# Reshaping a minibinder against TsaE

The starting design is a 69-residue minibinder that sits along a strand of its target, the tRNA threonylcarbamoyladenosine biosynthesis protein TsaE from Verrucomicrobiota.

Target sequence: MQHVVSFISNSPEETFELGRQWASDVSSGWIIGLMGDLGTGKTQLIKGLSVGMGIEAIVSSPTFSLLQEHDEEGRLSLAHIDLYRLESQTEIVGAGLEHFLVSPHGVTAVEWYERWLVAKWQPGQALPESVHPSEGVTLRLAVLSDIGETEREIKYEDFSG

Starting design: MYFLIKRDKNGEPEVETAESEEDVSGDYDYLAEYNPDSDFFYVKDRNGNSMLLDPDEFEEFLEAFAAQR

Modelled complex:
């Protein structure tokens, strides 16, 4: 049974907290795809997820990176991918990122998932075949929208292979 | 080409190079591997963290490392 969730965030802190709560949902083979414009809270949501997973930030991390991976032995791993600077699936495959987006070992969280999905999609619609998860994979797709001065809407839905 | 990113005995930032993985030895906080085909740096620490950085991002990383206390 498909289930669309809508969450209204009134602050970066509320967006962070949603991400932290998502850490209770994820396990190996989860992909979290985030879609939405700059400033809608994608990075804040993933920061919350990372904290909820017990992952400590790299002190010297640059402001942006294509990939950050946290793969501490004996723990659930997180691959954080920001696709903003890549413009096509061909570029994403050429950068060696395909397995994180199709059959990850741990959890993958992706900013600018629209670069991989390509087709128009909104929560409640059938998922395009090109991104349908394989057996053992769960895809949480979220659309983040600016709906006011400080308000953001995060609508999301899970798909299992 | 590998870059050993570390601090000397006085805590000052230091980068040491190695031509191959076999030549990497000693202490480091981060190990970076440069891939000339992709022009990316694969940077990892000893705790299972890694990053894939372009040259500008790698420079930012090194500056942040040097500023850390």
């Amino acid at each position: 049974m498909q289930h669309v969730v809508s969450f209204i965030s009134n602050s970066p802190e509320e967006t962070f907290e949603l991400g932290r709560q998502w850490a209770s949902d994820v396990s190996s083979g989860w992909i979290i795809g985030l879609m939405g414009d700059l400033g809608t809270g994608k990075t804040q949501l993933i920061k919350g997820l990372s904290v909820g997973m017990g992952i400590e930030a790299i002190v010297s991390s640059p402001t942006f990176s294509l990939l950050q991976e946290h793969d501490e032995e004996g723990r659930l791993s997180l691959a954080h991918i920001d696709l903003y600077r890549l413009e096509s699936q061909t570029e994403i495959v050429g950068a060696g990122l395909e397995h994180f987006l199709v059959s990850p070992h741990g959890v993958t969280a992706v900013e600018w998932y629209e670069r991989w999905l390509v087709a128009k999609w909104q929560p409640g619609q059938a998922l395009p075949e090109s991104v349908h998860p394989s057996e053992g994979v769960t895809l949480r797709l979220a659309v983040l929208s600016d709906i006011g001065e400080t308000e953001r809407e995060i609508k999301y839905e899970d798909f299992s292979g | 080409m590998y870059f050993l990113i570390k601090r000397d005995k006085n805590g000052e930032p230091e980068v040491e190079t190695a031509e191959s993985e076999e030549d990497v030895s000693g202490d480091y906080d981060y190990l970076a591997e440069y891939n000339p085909d992709s022009d990316f740096f694969y940077v990892k620490d000893r705790n299972g963290n890694s990053m894939l950085l372009d040259p500008d991002e790698f420079e930012e990383f090194l500056e942040a490392f040097a500023a850390q206390r």

The binder's fifth strand, N49 to L53, pairs through backbone hydrogen bonds with the target strand running from L66 to H70. Binder F40, on the fourth strand, reaches target L66. The binder's helix and tail follow the target loop from V59 to T63, while binder D54 and E57 form salt bridges with target R85.

Every structure and binding change here comes from a model's prediction, and none is measured. Each mutant is built on the working design, the best so far, and compared with it. Swaps always name binder residues.

## F40L

Problem: Binder F40 rests against target L66. What happens when leucine replaces the ring?

Solution: Predicted binding is improved, and F40L enters the working design. L40 touches target A95 instead, and binder E60 gains packing against target T63. A smaller hydrophobic side chain may fit this patch more comfortably.

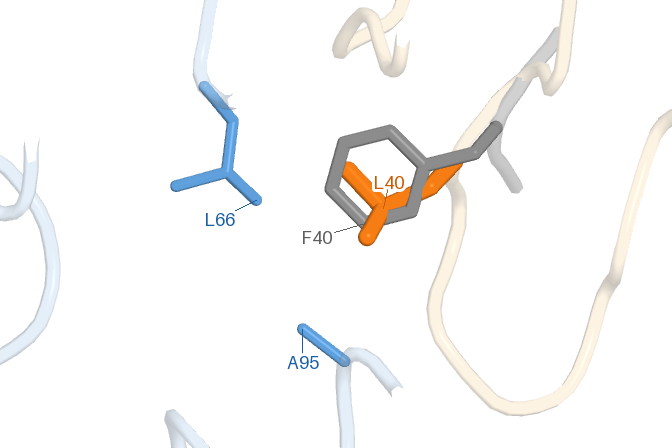
F40L beside target L66 and A95, with the old side chain gray, the new one orange and target residues blue. Dashes in these pictures mark polar contacts in a single prediction; a bond that most other predictions lack is treated as absent in the text.

## S50E, L52M and E60M

Problem: On the pairing strand, S50 makes a backbone bond with target E69, and L52 bonds and packs with target L66 and L67. Helix residue E60 meets target P62 and T63. How does swapping all three fare?

Solution: The mutant is a far poorer predicted binder and is dropped. The model cannot place it reliably, and this result alone singles out no swap.

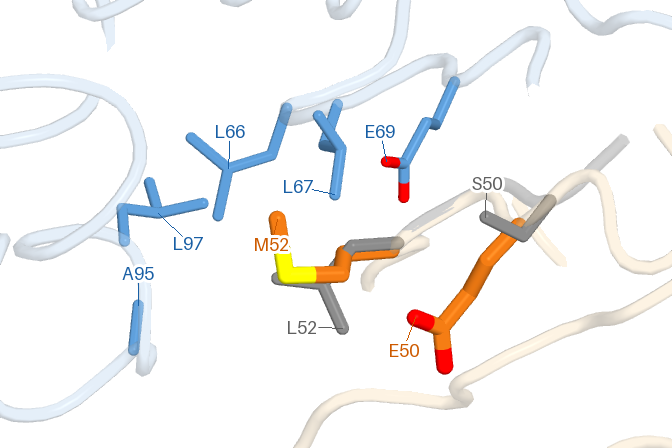
L52M and S50E laid onto the earlier design's pose, near target L66, L67, E69, A95 and L97.

## E60A

Problem: Binder E60 lies against target P62 and hydrogen-bonds to both the backbone and side chain of target T63. What does trimming it to alanine do?

Solution: The swap is expected to hurt, so E60 stays. The mutant's placement is uncertain, but a methyl group cannot accept hydrogen bonds, which plausibly costs the helix an anchor.

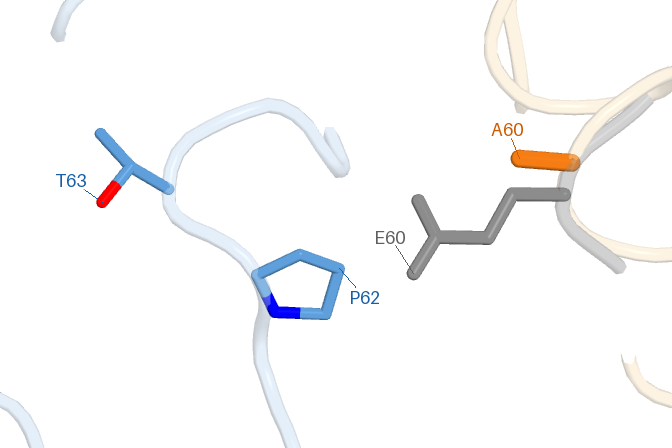
E60A near target P62 and T63.

## Q68F

Problem: In the binder's tail, Q68 touches target V59 and hydrogen-bonds to target S60. How does phenylalanine compare?

Solution: It is disfavored by the calculation and is not kept. F68 still reaches V59, but the bond to S60 is gone, suggesting that a polar tip is useful here.

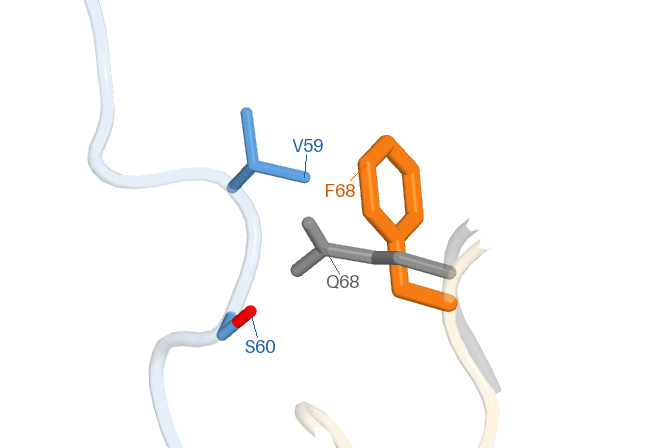
Q68F beside target V59 and S60.

## S50A

Problem: Binder S50 pairs with target E69 through the backbone. Does removing its hydroxyl matter?

Solution: The mutant is predicted to bind better and becomes the working design. A50 keeps the backbone bond, and binder Y42 gains a hydrogen bond to E69. The smaller side chain may leave room for that tyrosine to reach the glutamate.

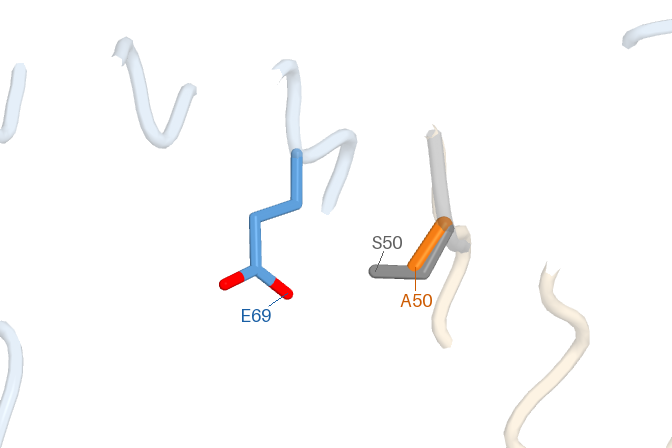
S50A opposite target E69.

## L52M

Problem: Binder L52 makes backbone bonds with target L66 and L67, and nestles against both and target L97. Can methionine, also hydrophobic, stand in?

Solution: Predicted binding is sharply reduced, and L52 stays. No dependable pose emerges. Branched leucine may fit among the target's leucines in a way that flexible methionine does not. This swap could by itself account for the earlier triple mutant's decline.

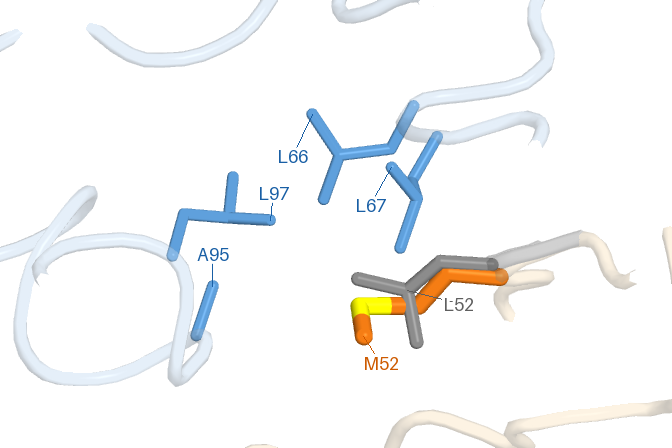
L52M among target L66, L67, A95 and L97.

## A50R, F61S and Q68M

Problem: Binder A50 pairs with target E69, helix residue F61 leans on target S60, and Q68 only grazes target V59 and S60 in this model. What do the three swaps do together?

Solution: They are strongly disfavored by the calculation and discarded. Without a trustworthy pose, the loss of the F61 ring cannot be separated from the other changes.

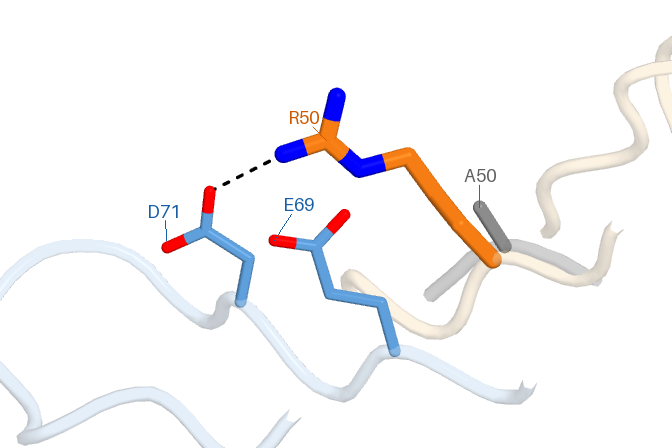
A50R near target E69 and D71.

## E57D

Problem: Helix residue E57 touches target P62 and F64 and forms a salt bridge with target R85. What follows from shortening it by one carbon?

Solution: The result is a better predicted binder, and E57D is carried forward. D57 keeps F64 and the salt bridge but leaves P62, while binder L40 gains contact with target L66. The shorter acid may let the binder settle more snugly while preserving the charge pair.

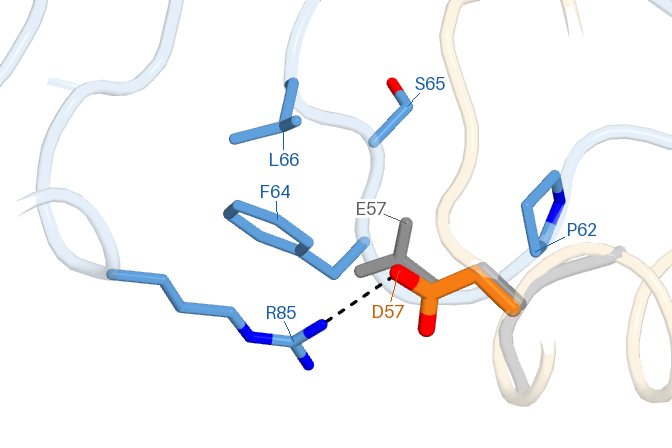
E57D with target P62, F64, S65, L66 and R85.

## L40I, D57N and A64Y

Problem: Binder L40 touches target L66 and A95, D57 meets target F64 and R85, and helix residue A64 sits against target S60. How does this combination fare?

Solution: It is predicted to bind far worse and is set aside. Its position on the target is uncertain. Neutral asparagine cannot keep the salt bridge, but isoleucine's different branching or tyrosine's bulk could also be responsible.

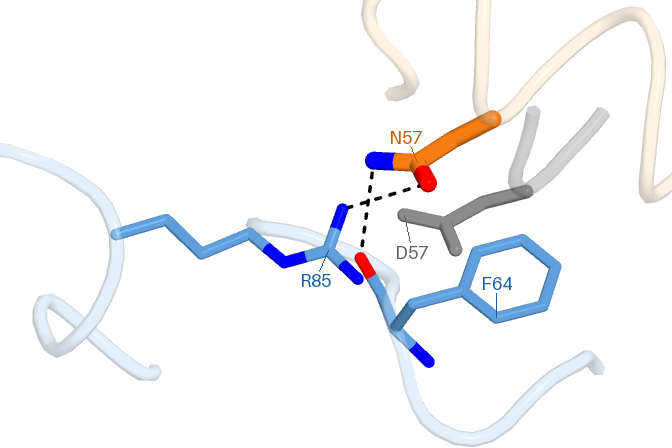
D57N beside target F64 and R85.

## A64E

Problem: Binder A64 presents a methyl group to target S60. What does glutamate do in its place?

Solution: Predicted binding is reduced, so the swap is dropped. E64 only brushes target S60 and S61. Binder Y30 loses target S60, and binder M51 loses target I58 and S61, suggesting that the charged side chain unsettles the fit along this loop.

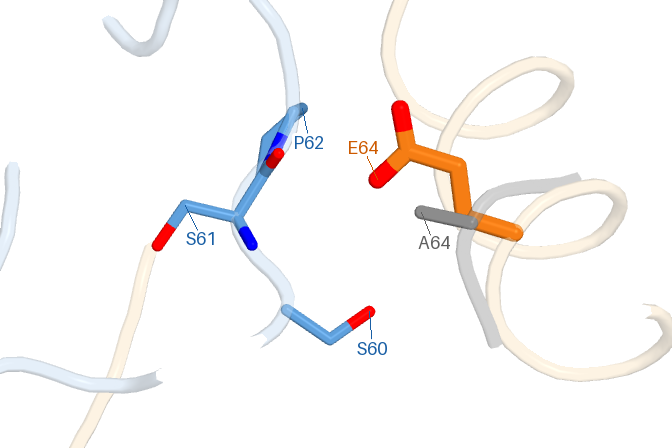
A64E near target S60, S61 and P62.

## E60W

Problem: Binder E60 contacts target P62 and T63, hydrogen-bonding to the latter. How does a large aromatic residue compare?

Solution: Tryptophan is expected to hurt greatly, and E60 remains. W60 touches P62 but makes no bond to T63. Binder Y30 also loses its contact with target S60, binder Q68 its bond there, and binder M51 its contact with P62. As alanine also fares poorly, the glutamate's hydrogen bonds probably matter more than size.

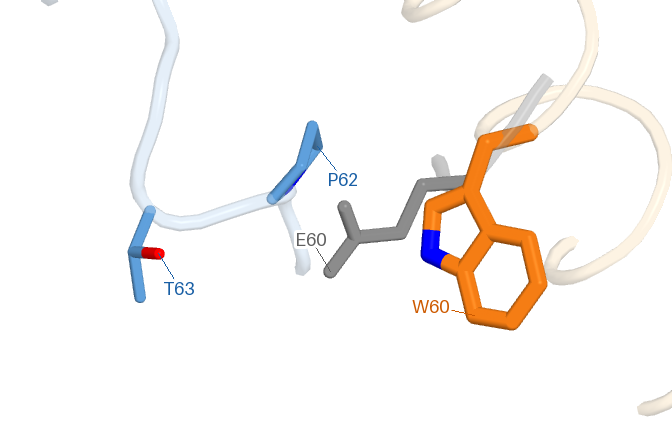
E60W beside target P62 and T63.

## S25T, D29H and A64Q

Problem: Binder S25, in a loop, and D29, on the third strand, have no lasting contact with the target, whereas A64 touches target S60. What does changing all three do?

Solution: Predicted binding is essentially unchanged, and the working design stands. T25 and H29 remain uninvolved, and Q64 skims target S61. Neutral glutamine seems easier to accommodate here than glutamate, although it is not tested alone.

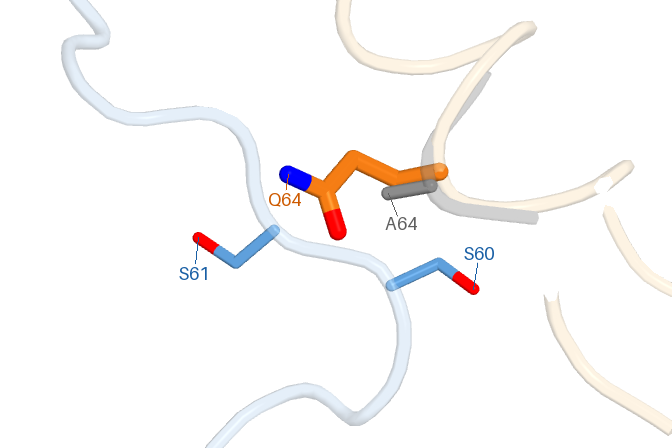
A64Q near target S60 and S61.

## A50Y

Problem: Binder A50 meets target E69 only through the backbone. What does adding a tyrosine ring do?

Solution: The mutant is a much poorer predicted binder, so A50 stays. Y50 keeps the backbone bond and lies against target E69 and D71, but binder Y42 loses its bond to E69. Binder M51 and L52 lose target S61 and L97, respectively. The ring probably crowds the surrounding interface.

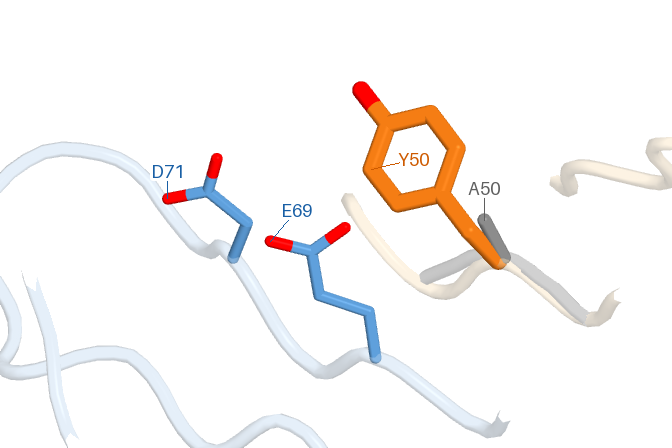
A50Y beside target E69 and D71.

## L40S

Problem: Binder L40 spans target L66 and A95. How does a small polar residue fare there?

Solution: Serine is heavily disfavored by the calculation and is not adopted. The model settles on no reliable pose, but serine is probably too short and polar to cover this hydrophobic patch.

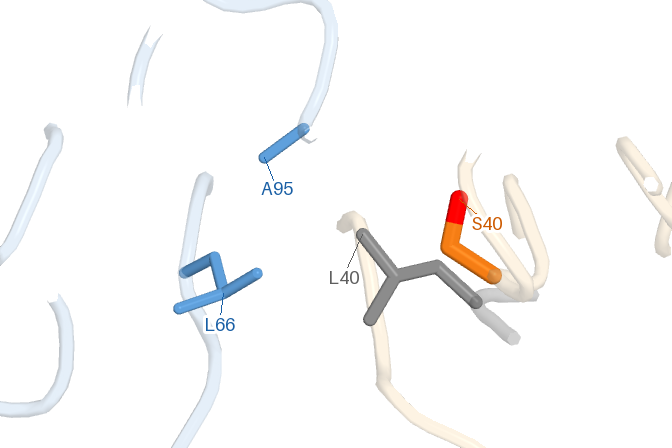
L40S near target L66 and A95.

## M51H

Problem: From the pairing strand, M51 reaches target I58, S61, P62 and Q68. What happens with histidine?

Solution: Predicted binding is greatly reduced, and M51 is retained. H51 keeps target P62 and Q68 and hydrogen-bonds to target S65, but loses I58 and S61. Binder E60 loses target P62 and its bond to the T63 backbone, and binder Y30 loses target S60. A rigid polar ring seemingly cannot follow this surface as methionine does.

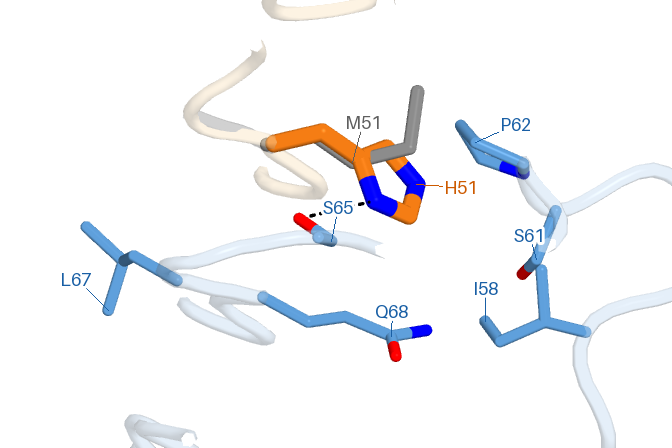
M51H among target I58, S61, P62, S65, L67 and Q68.

## A50R

Problem: Binder A50 pairs with target E69, close to the similarly acidic D71. How does a positive charge fare as the only swap?

Solution: The mutant is predicted to bind worse and is dropped. R50 keeps the backbone bond and adds packing and salt bridges with both acids. However, binder Y42 loses its bond to E69, and binder M51 loses target S61. As with tyrosine, the new contacts apparently fail to repay what a large side chain displaces.

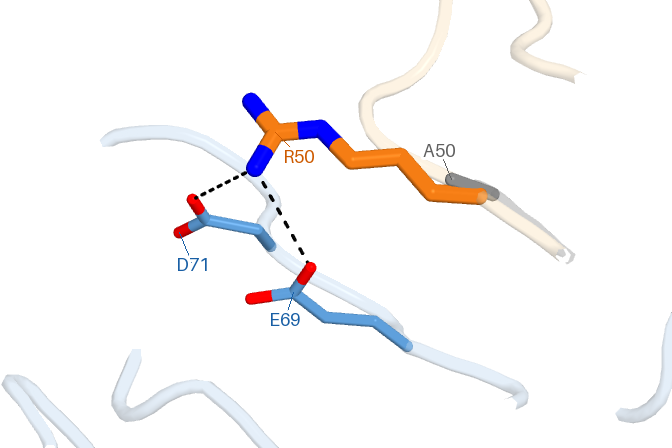
A50R with target E69 and D71.

## D54Q, A64Q and Q68E

Problem: Binder loop residue D54 forms a salt bridge with target R85, A64 touches target S60, and Q68 meets target V59 and S60. What does moving a negative charge to the tail do, together with A64Q?

Solution: The combination is favored by the calculation, and all three swaps join the working design. Q54 hydrogen-bonds to R85, Q64 lightly brushes target S61, and E68 keeps the V59 contact and S60 bond. Binder Y30 gains a hydrogen bond to the S60 backbone. A better fit around S60 may contribute, but no single swap can take the credit.

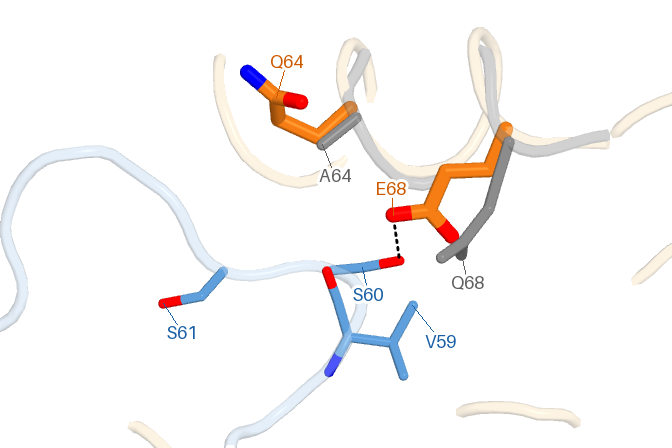
Q68E and A64Q beside target V59, S60 and S61.

## N49S

Problem: At the start of the pairing strand, N49 touches target I58 and hydrogen-bonds to target H70. What changes with serine?

Solution: Predicted binding stays about level, and N49 is kept. S49 makes the same contacts, so either small polar residue appears adequate.

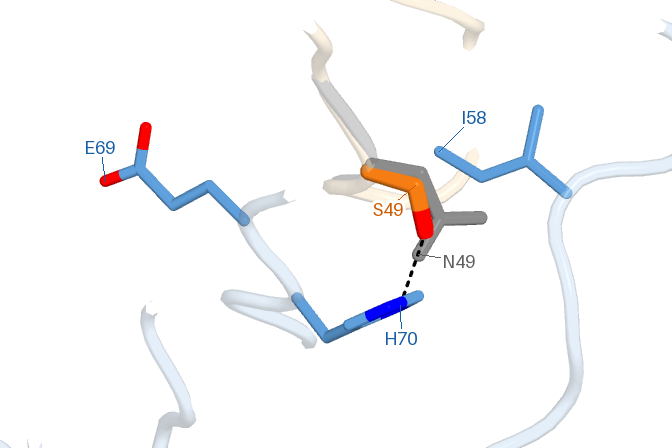
N49S near target I58, E69 and H70.

## L40W

Problem: Binder L40 rests on target L66 and A95. How does a larger hydrophobic residue compare?

Solution: Tryptophan gives a poorer predicted binder, so L40 stays. W40 keeps L66 and trades A95 for target L86. Binder M51 gains target Q68 and binder E68 bonds to the target S60 backbone, but binder L52 loses target L97. Like phenylalanine, tryptophan may be too bulky for the best fit.

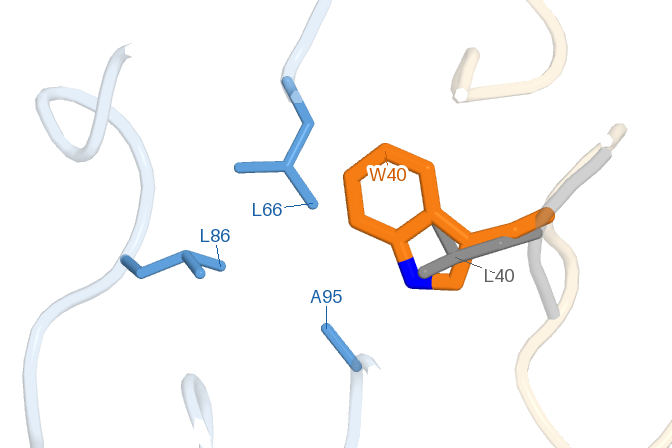
L40W beside target L66, L86 and A95.

## The resulting design

The best design overall carries F40L, S50A, D54Q, E57D, A64Q and Q68E. It is predicted to bind far better than the start, and its interface is modelled with confidence.

Final sequence: MYFLIKRDKNGEPEVETAESEEDVSGDYDYLAEYNPDSDLFYVKDRNGNAMLLQPDDFEEFLEQFAAER

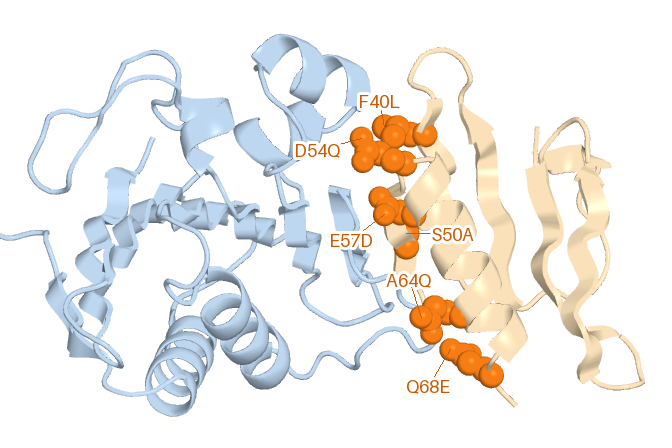
The whole final complex, with the target pale blue, the binder pale orange and side chains that differ from the start as orange spheres.

## What TsaE wants from a binder

The predictions favor a binder strand paired with target L66 to D71, carrying a small alanine at 50, flexible methionine at 51 and branched leucine at 52. Beside it, they favor a medium hydrophobic leucine at 40 and room for binder Y42 to reach target E69. Position 49 accepts asparagine or serine.

On the helix, they favor aspartate at 57 facing target R85 and glutamate at 60 bonding to target T63. In the tail, they prefer a polar residue at 68 that can bond to target S60.

The predictions argue against large side chains at 50, aromatic rings or serine at 40, histidine at 51, methionine at 52, glutamate at 64, and giving up the hydrogen bonds at 60 or 68. Even an attractive new salt bridge can accompany weaker predicted binding when neighboring contacts are lost.